# Fitting an antibody to a charged helical surface

How does a binder cover a small greasy patch surrounded by charges? This site on phosphoribosylglycinamide formyltransferase, from the Terrabacteria group, sets isoleucine and leucine among lysines and glutamates, whose charged ends are costly to take out of water.

The target, possibly one domain of the protein: MFIMNIRNEINSIVSKKGQTFKKVCEIISEKTNNPTFNSNNLSSKISRKTITIRDVELILKELGYRIEFVEDK

The starting antibody Fv: VH: QVQLQQSGAEVKKPGESLKISCEASGYRFKFYYIGWVRQMPGKGLEWMGIIDLYDSETRYSPPFQGQVTITADRSITTAYLEWSSLKASDTAMYYCARIPLLDPDKGLDPWGQGTLVTVSS VL: DIQMTQSPDSLAVSLGERATINCESSQTLDPSYPPGPYLAWYQQKPGQPPKLLISWTSNRASGVPDRFSGSGSGTSFTLTISSLQAEDVAVYYCQQYNVYTSTFGQGTRLEIK

Predicted structure:
């Protein structure tokens, strides 16, 4: 069974958009008026494995992605 | 409504300088790129370069590197394309266009109306 | 540098018929996460700026009729107009885009037969 590496997946997407994780977090924080949404806080959540699917969904939505559940056969 | 309004047509002589403008309205300017596209008379579209309006970083397509300068003034939501010394081969229509910073996959939308630059002796 | 070559250079199609425009890249467009190459299609009518039709190979832009569709992968991409209308007469351009190294195809002129 394959388990997703959230840090690697987010960093891959961010790089493909021509950006850095820090800059993406700054832009999202400013766009949504949410100062707690900063790169230090989110990176800490990833390291401690406390990042929520809601946090990930917000990052991905701003990068033009959505989360889908696909049936595993 | 989202708009890019470009400066008016220019008639210039070789060797003169020129700065044309692209004024944005109806959206949050700093969260986007502005790109510039050349279309020579009767020809197709050519990518010139882009400016990141969050940090002012620019990138140029190789044929245009060192030939033009892209700048912006965020206080008046305006991007610029500048030549220090025009050539007759710079005669073309020039378009600006917008791309989201976080989702550039959405493509160039909207485009400005274009600025016709004519360079002749 | 990635070259984009369109075919044909011009095309005449009867009203209500299918029009197909092809775009070939000189190298495989970057396989990505998520899947899908960075390719867009634009329509330019005489005296007007270009207008975005399709982004990300197959995503129609807002307000674009569903008779326009895009497909393709690797080096080969297609714009299809399923039932040609009079207002579809234009020059069509494909674009590979990475904000740092973008190129356009040379254009395909579409006319009514």

All structures and binding changes here are computed, with no measurement to confirm them. Binder residues carry HC or LC for heavy or light chain and are numbered sequentially along each; unprefixed residues are the target's. Each candidate is built on and compared with the parent sequence, the best design so far.

## HC F31N + HC D103F

HC Phe31 rests against Ile27, Glu30 and Lys31, while HC Asp103 pairs with Lys17 and touches Leu63. Do asparagine and phenylalanine in their places reduce the predicted hold?

Yes, greatly. No reliable complex emerges, so lost aromatic packing and a lost salt bridge are only possible causes.

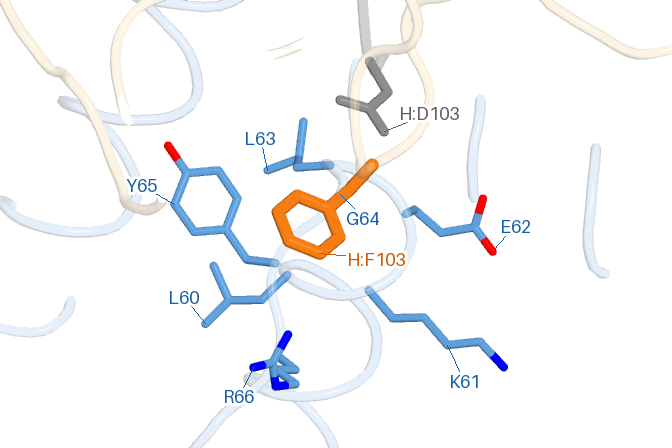
HC D103F is overlaid on the parent's pose near Glu62, Leu63 and Gly64, with the old side chain gray, the new orange and target residues blue. Throughout, dashed lines are the polar contacts of just the one model drawn; the description keeps to bonds found in a majority of the models.

## HC D103L + LC Y33L + LC Y100H

Here HC Asp103, a partner of Lys17, becomes leucine. LC Tyr33 hydrogen-bonds to Glu9 and meets Ile13 and Lys16; LC Tyr100 covers Gly18. Does this candidate stick better?

Yes, predicted binding improves, and it becomes the parent sequence. HC Leu103 keeps the Leu63 contact without the salt bridge. Neither new LC residue holds the target steadily, but LC Pro34 now meets Ser15 and Lys16, and LC Pro35 meets Gly18. Leucine against leucine may help, as may a resettled light chain.

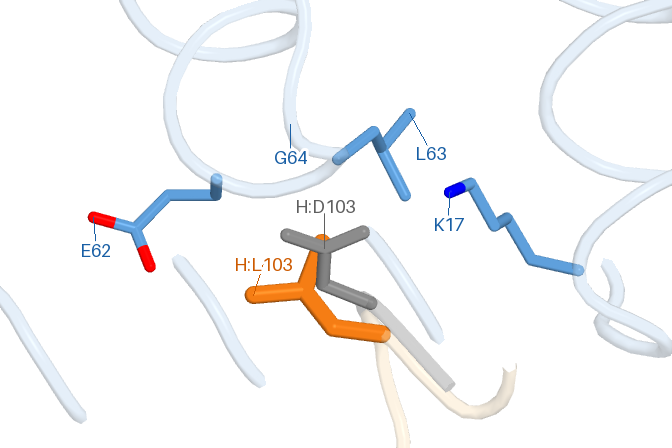
HC D103L is shown with Lys17, Glu62, Leu63 and Gly64.

## HC F31W + HC Y54F

HC Phe31 and HC Tyr54 both lie against Ile27; the tyrosine also touches Lys23 and hydrogen-bonds to Glu30. What does enlarging one ring and removing the other's hydroxyl do to affinity?

It lowers predicted affinity sharply. The binder cannot be placed with confidence, and this pair alone cannot tell us which mutation is responsible.

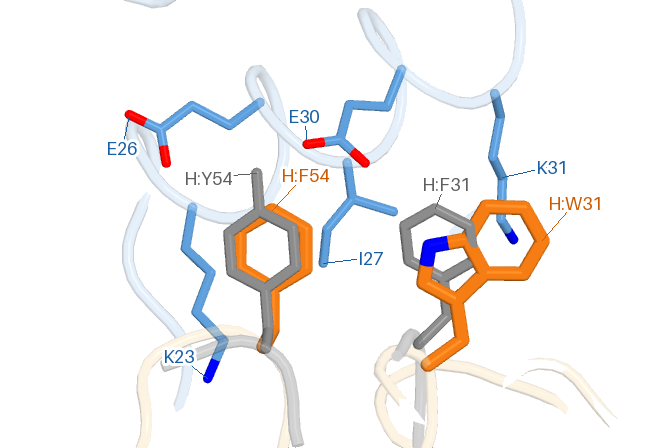
HC F31W + HC Y54F appear beside Lys23, Ile27, Glu30 and Lys31.

## LC P35I + LC Y38W

In CDR-L1, LC Pro35 sits against Gly18 and LC Tyr38 hydrogen-bonds to the Lys16 backbone. Gain, loss or no change?

Essentially no change is predicted, and the parent sequence stays. Both replacements only graze the target, and LC Pro34 loses its contacts. The contacts do not explain why this costs so little.

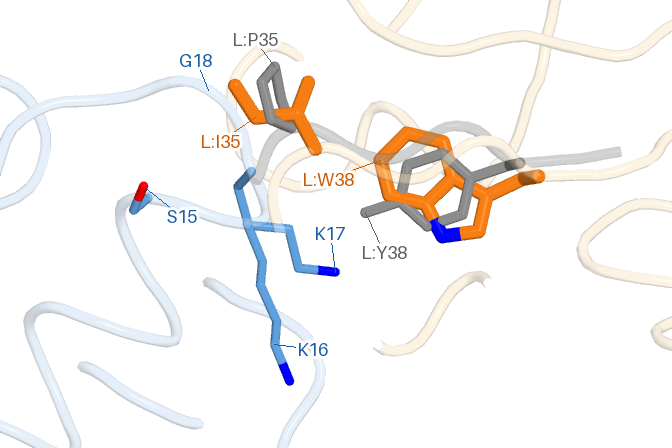
LC P35I + LC Y38W are shown with Ser15 through Gly18.

## HC Y54P + HC P104I + LC S32K

HC Tyr54 engages Lys23, Ile27 and Glu30, HC Pro104 leans on Lys17, and LC Ser32 brushes Lys16. Do these mutations loosen the hold?

Yes, the modelled hold is far weaker, with no dependable arrangement. Adding proline to one loop and removing it from another could reshape both.

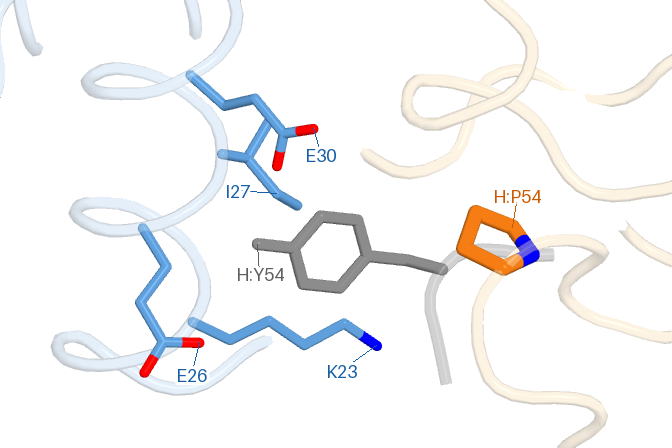
HC Y54P is overlaid on the parent's pose near Lys23, Ile27 and Glu30.

## HC L102G + LC V99S

HC Leu102 in CDR-H3 spans Ile27, Glu62 and Leu63, while LC Val99 skims Lys17 and Gly18. Do smaller residues make the binder stick better?

No, predicted binding is much worse, and its geometry is uncertain. Glycine probably leaves the hydrophobic patch uncovered, though the serine may contribute.

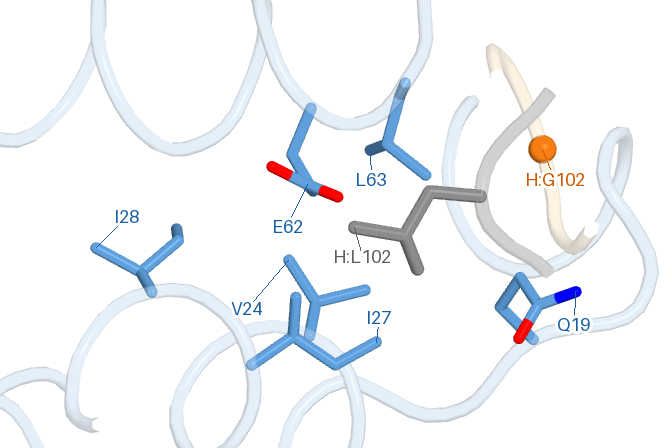
HC L102G is shown among Val24, Ile27, Glu62 and Leu63.

## HC Y54R + HC L103D + LC P31E

HC Tyr54 lies along Lys23 and Ile27, HC Leu103 meets Leu63, and LC Pro31 grazes Lys16. What do three charged replacements do to affinity?

Computed affinity falls steeply, leaving no trustworthy contacts to inspect. Arginine near Lys23 may be repelled, and the aspartate reverses part of the earlier improvement.

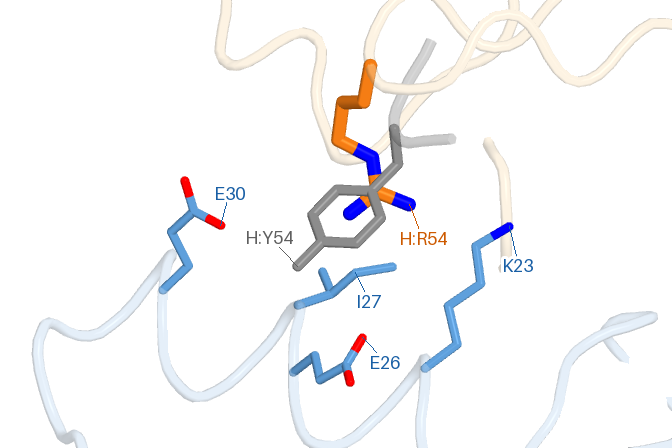
HC Y54R is overlaid on the parent's pose beside Lys23, Glu26, Ile27 and Glu30.

## HC R28S + HC Y54Q + HC L102Y

HC Arg28 lightly contacts Glu30 and Lys31, while HC Tyr54 and HC Leu102 both press on Ile27. Is this a gain, a loss or neither?

A large predicted loss, without a well-defined complex. Two residues covering Ile27 change shape and polarity together, which plausibly spoils the fit.

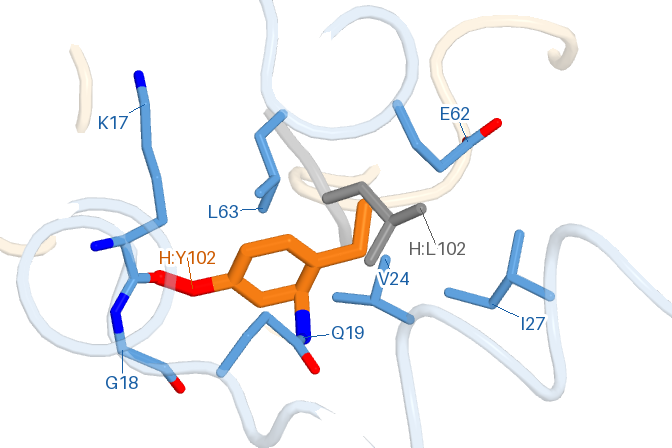
HC L102Y appears with Gln19, Ile27, Glu62 and Leu63.

## HC L103F + LC Y38R

HC Leu103 touches Leu63, and LC Tyr38 bonds to the Lys16 backbone. Does replacing them reduce the hold?

Yes, the predicted hold weakens. HC Phe103 meets Leu63 and Gly64 and bonds backbone to backbone with Glu62, and CDR-L1 gains contacts with Lys16 and Tyr65. However, HC Lys30, HC Leu101 and HC Leu102 lose packing against Glu30, Ile27 and Leu63 respectively, and LC Arg38 sits near the likewise positive Lys17. Those costs seem to outweigh the additions.

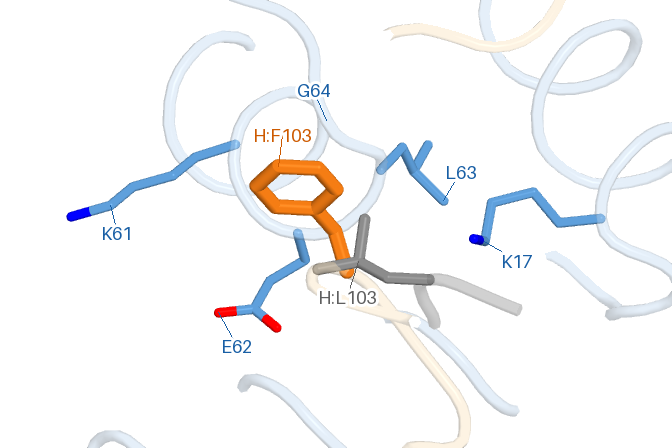
HC L103F is shown with Lys17, Glu62, Leu63 and Gly64.

## HC Y54R + HC L101Y + HC L103N

HC Tyr54 and HC Leu101 share Ile27, the latter also making a backbone hydrogen bond with Gln19. HC Leu103 contacts Leu63. Do these mutations improve binding?

No, binding is predicted to be far worse, and no placement is convincing. More polar side chains may suit these greasy contacts poorly, but their effects cannot be separated.

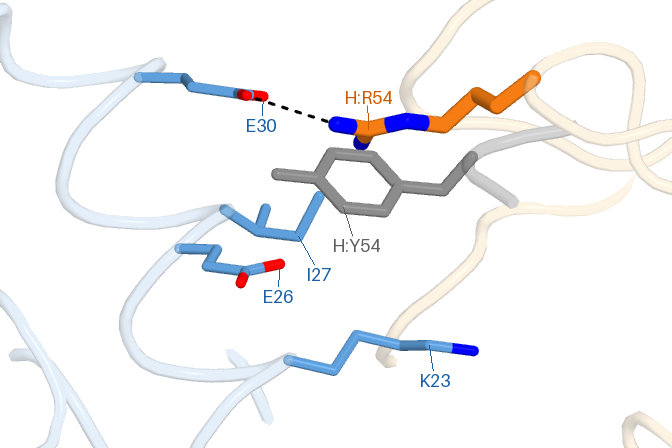
HC Y54R appears beside Lys23, Glu26, Ile27 and Glu30.

## HC R28H + LC S32T

HC Arg28 only brushes Glu30 and Lys31, as LC Ser32 does Lys16. What happens to affinity with histidine and threonine there?

Predicted affinity drops greatly, and the complex becomes uncertain. Such light contacts do not explain so large a loss.

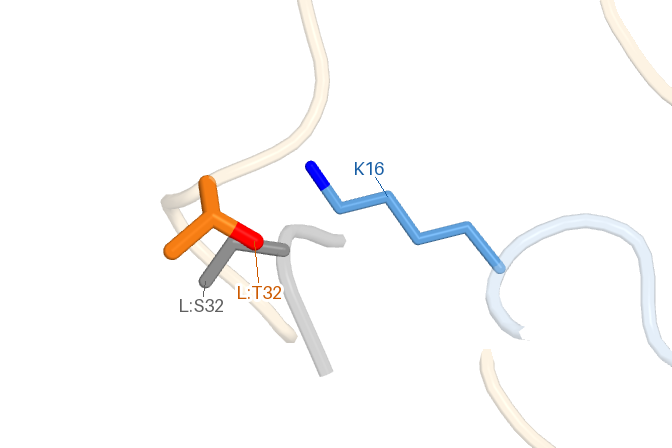
LC S32T is overlaid on the parent's pose next to Lys16.

## HC F31S + HC D52S

HC Phe31 covers Ile27, Glu30 and Lys31, and HC Asp52 forms a salt bridge with Lys23. Gain, loss or no change from two serines?

A heavy computed loss, with no reliable docking. Serine supplies neither a broad nonpolar face nor a negative charge, and either absence could matter.

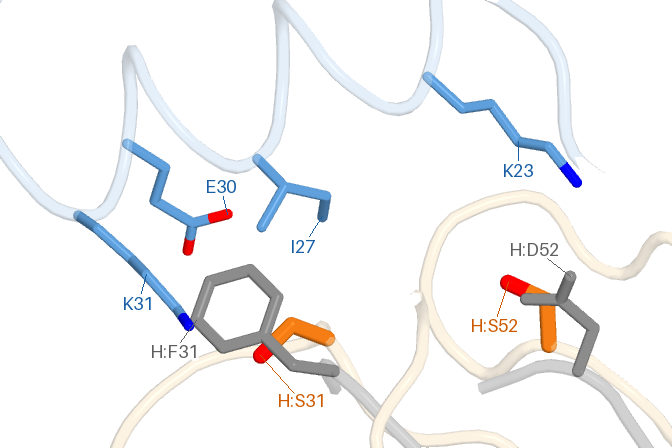
HC F31S + HC D52S are shown with Lys23, Ile27, Glu30 and Lys31.

## HC F31Q + HC D55Y + LC P35T

HC Phe31 rests on the Ile27 helix, HC Asp55 is another charge partner of Lys23, and LC Pro35 meets Gly18. Is the hold reduced when all three change?

Yes, the expected hold is much weaker, and the binding mode is unresolved. Again a ring and a salt bridge disappear together, so either or both may be at fault.

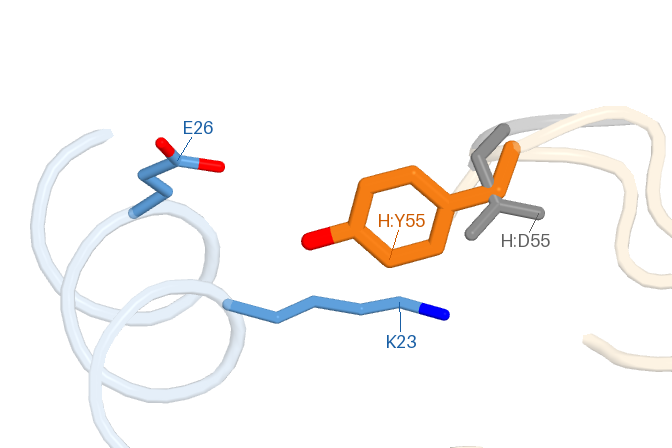
HC D55Y is overlaid on the parent's pose near Lys23 and Glu26.

## HC Y54F + HC L103Q

HC Tyr54 touches Lys23 and Ile27 and hydrogen-bonds to Glu30, while HC Leu103 lies against Leu63. Do phenylalanine and glutamine make the binder stick better?

Yes, predicted binding improves, and this becomes the parent sequence. HC Phe54 lies across Glu26, Ile27 and Glu30. HC Gln103 contacts Leu63 and Gly64 and hydrogen-bonds to the Glu62 backbone. HC Lys30 loses its packing against Glu30, as does LC Pro35 against Gly18.

Glutamine may help by combining reach with a polar tip, though neither mutation can claim the gain alone. Since HC Y54F is tolerated here, HC F31W looks the likelier cause of their earlier joint loss.

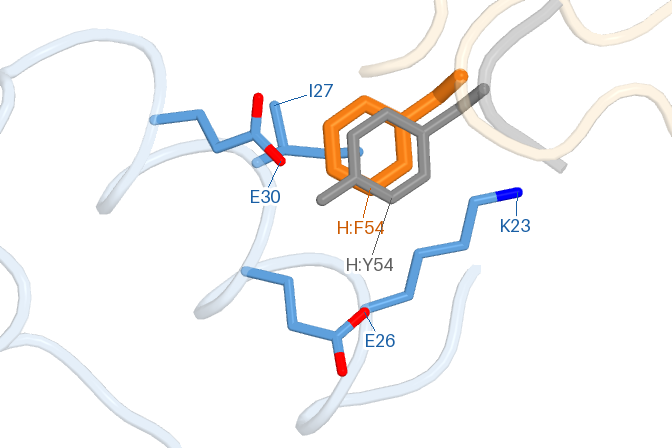
HC Y54F is shown with Lys23, Glu26, Ile27 and Glu30.

## HC F31D + HC Q103H

HC Phe31 sits against Ile27, Glu30 and Lys31, and HC Gln103 bonds to the Glu62 backbone. What do aspartate and histidine do to affinity?

They lower predicted affinity drastically, with no credible bound structure. A carboxylate beside Ile27 and Glu30 is probably unwelcome, and histidine may not reproduce glutamine's bond.

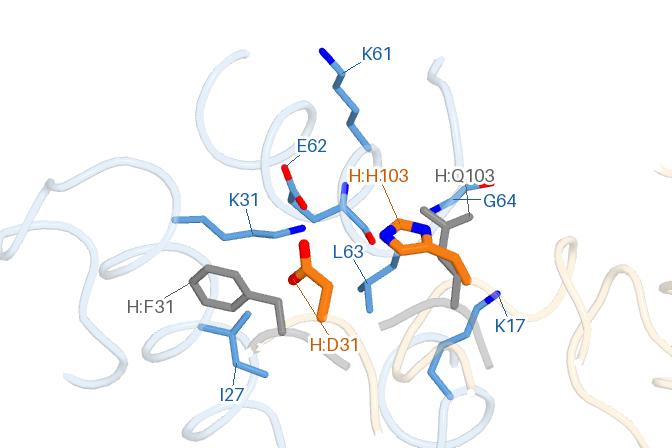
HC F31D + HC Q103H are overlaid on the parent's pose near Ile27, Lys31, Glu62 and Leu63.

## HC L101G + LC P34L + LC Y38D

HC Leu101 engages Gln19 and Ile27, LC Pro34 meets Ser15 and Lys16, and LC Tyr38 bonds to the Lys16 backbone. Should we expect gain, loss or no change?

A large loss is predicted. HC Gly101 and LC Asp38 make no lasting contact, LC Leu34 grazes Arg66, and LC Leu33 picks up Tyr65. HC Arg28 loses a bond to the Lys31 backbone, HC Leu102 leaves Leu63, and HC Pro104 leaves Lys17, suggesting that the whole binder shifts.

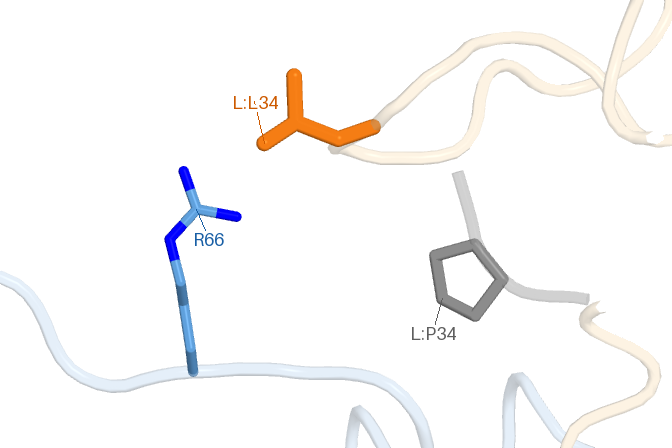
LC P34L is shown near Arg66, with the parent binder overlaid on the new pose.

## HC Q103K + LC P31E

HC Gln103 bonds to the Glu62 backbone and touches Leu63 and Gly64, while LC Pro31 skims Lys16. Do lysine and glutamate reduce the hold?

Yes, the modelled hold is reduced. HC Lys103 keeps the packing but not the hydrogen bond, LC Glu31 finds no steady partner, and LC Tyr38 loses its bond to Lys16. The missing bonds to the target's backbone may account for the decline.

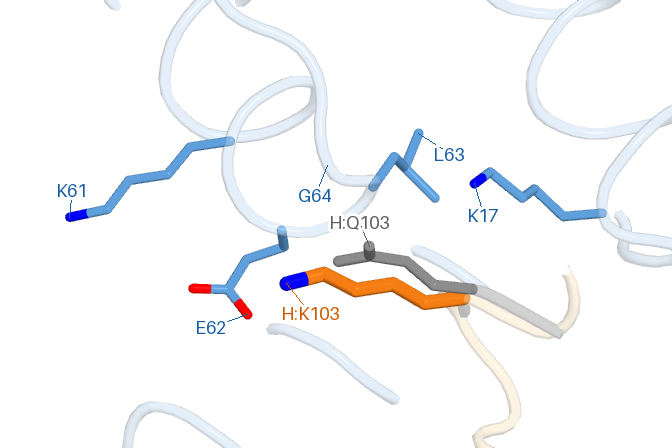
HC Q103K appears with Lys17, Glu62, Leu63 and Gly64.

## What this target wants from a binder

The best design overall carries HC Y54F + HC D103Q + LC Y33L + LC Y100H. It is predicted to bind far better than the start, with a confidently modelled interface.

Its sequence: VH: QVQLQQSGAEVKKPGESLKISCEASGYRFKFYYIGWVRQMPGKGLEWMGIIDLFDSETRYSPPFQGQVTITADRSITTAYLEWSSLKASDTAMYYCARIPLLQPDKGLDPWGQGTLVTVSS VL: DIQMTQSPDSLAVSLGERATINCESSQTLDPSLPPGPYLAWYQQKPGQPPKLLISWTSNRASGVPDRFSGSGSGTSFTLTISSLQAEDVAVYYCQQYNVHTSTFGQGTRLEIK

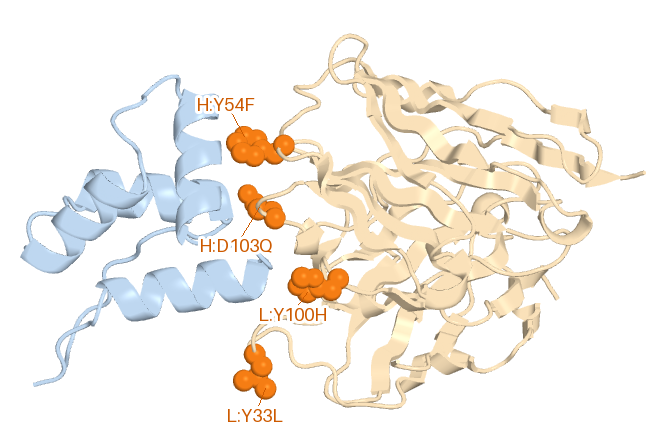
The final complex shows the target in pale blue, the binder in pale orange and the side chains that differ from the start as orange spheres.

Every candidate combines mutations, so preferences at single positions are inferences. The predictions favor nonpolar cover over Ile27 and Leu63, supplied by HC Phe31, HC Phe54, HC Leu101 and HC Leu102. Beside that patch, they favor neutral HC Gln103, which both packs and bonds to the Glu62 backbone.

Around this center, the favored design matches charges: HC Asp52 and HC Asp55 with Lys23, HC Asp105 with Lys17, and HC Lys30 with Glu30. HC Tyr33 hydrogen-bonds to Gln19, and HC Arg28 to the Lys31 backbone. The light chain meets Ser15, Lys16 and Gly18 through LC Pro34, LC Tyr38 and LC Val99, and tolerates some uncharged replacements.

The predictions argue against replacing HC Phe31, HC Leu101 or HC Leu102, giving up the ring at HC position 54, removing the aspartates facing Lys23, or putting a charge at HC position 103 or LC position 38. They also advise care with HC Arg28 and LC Ser32, since a light contact does not guarantee that a residue is free to change.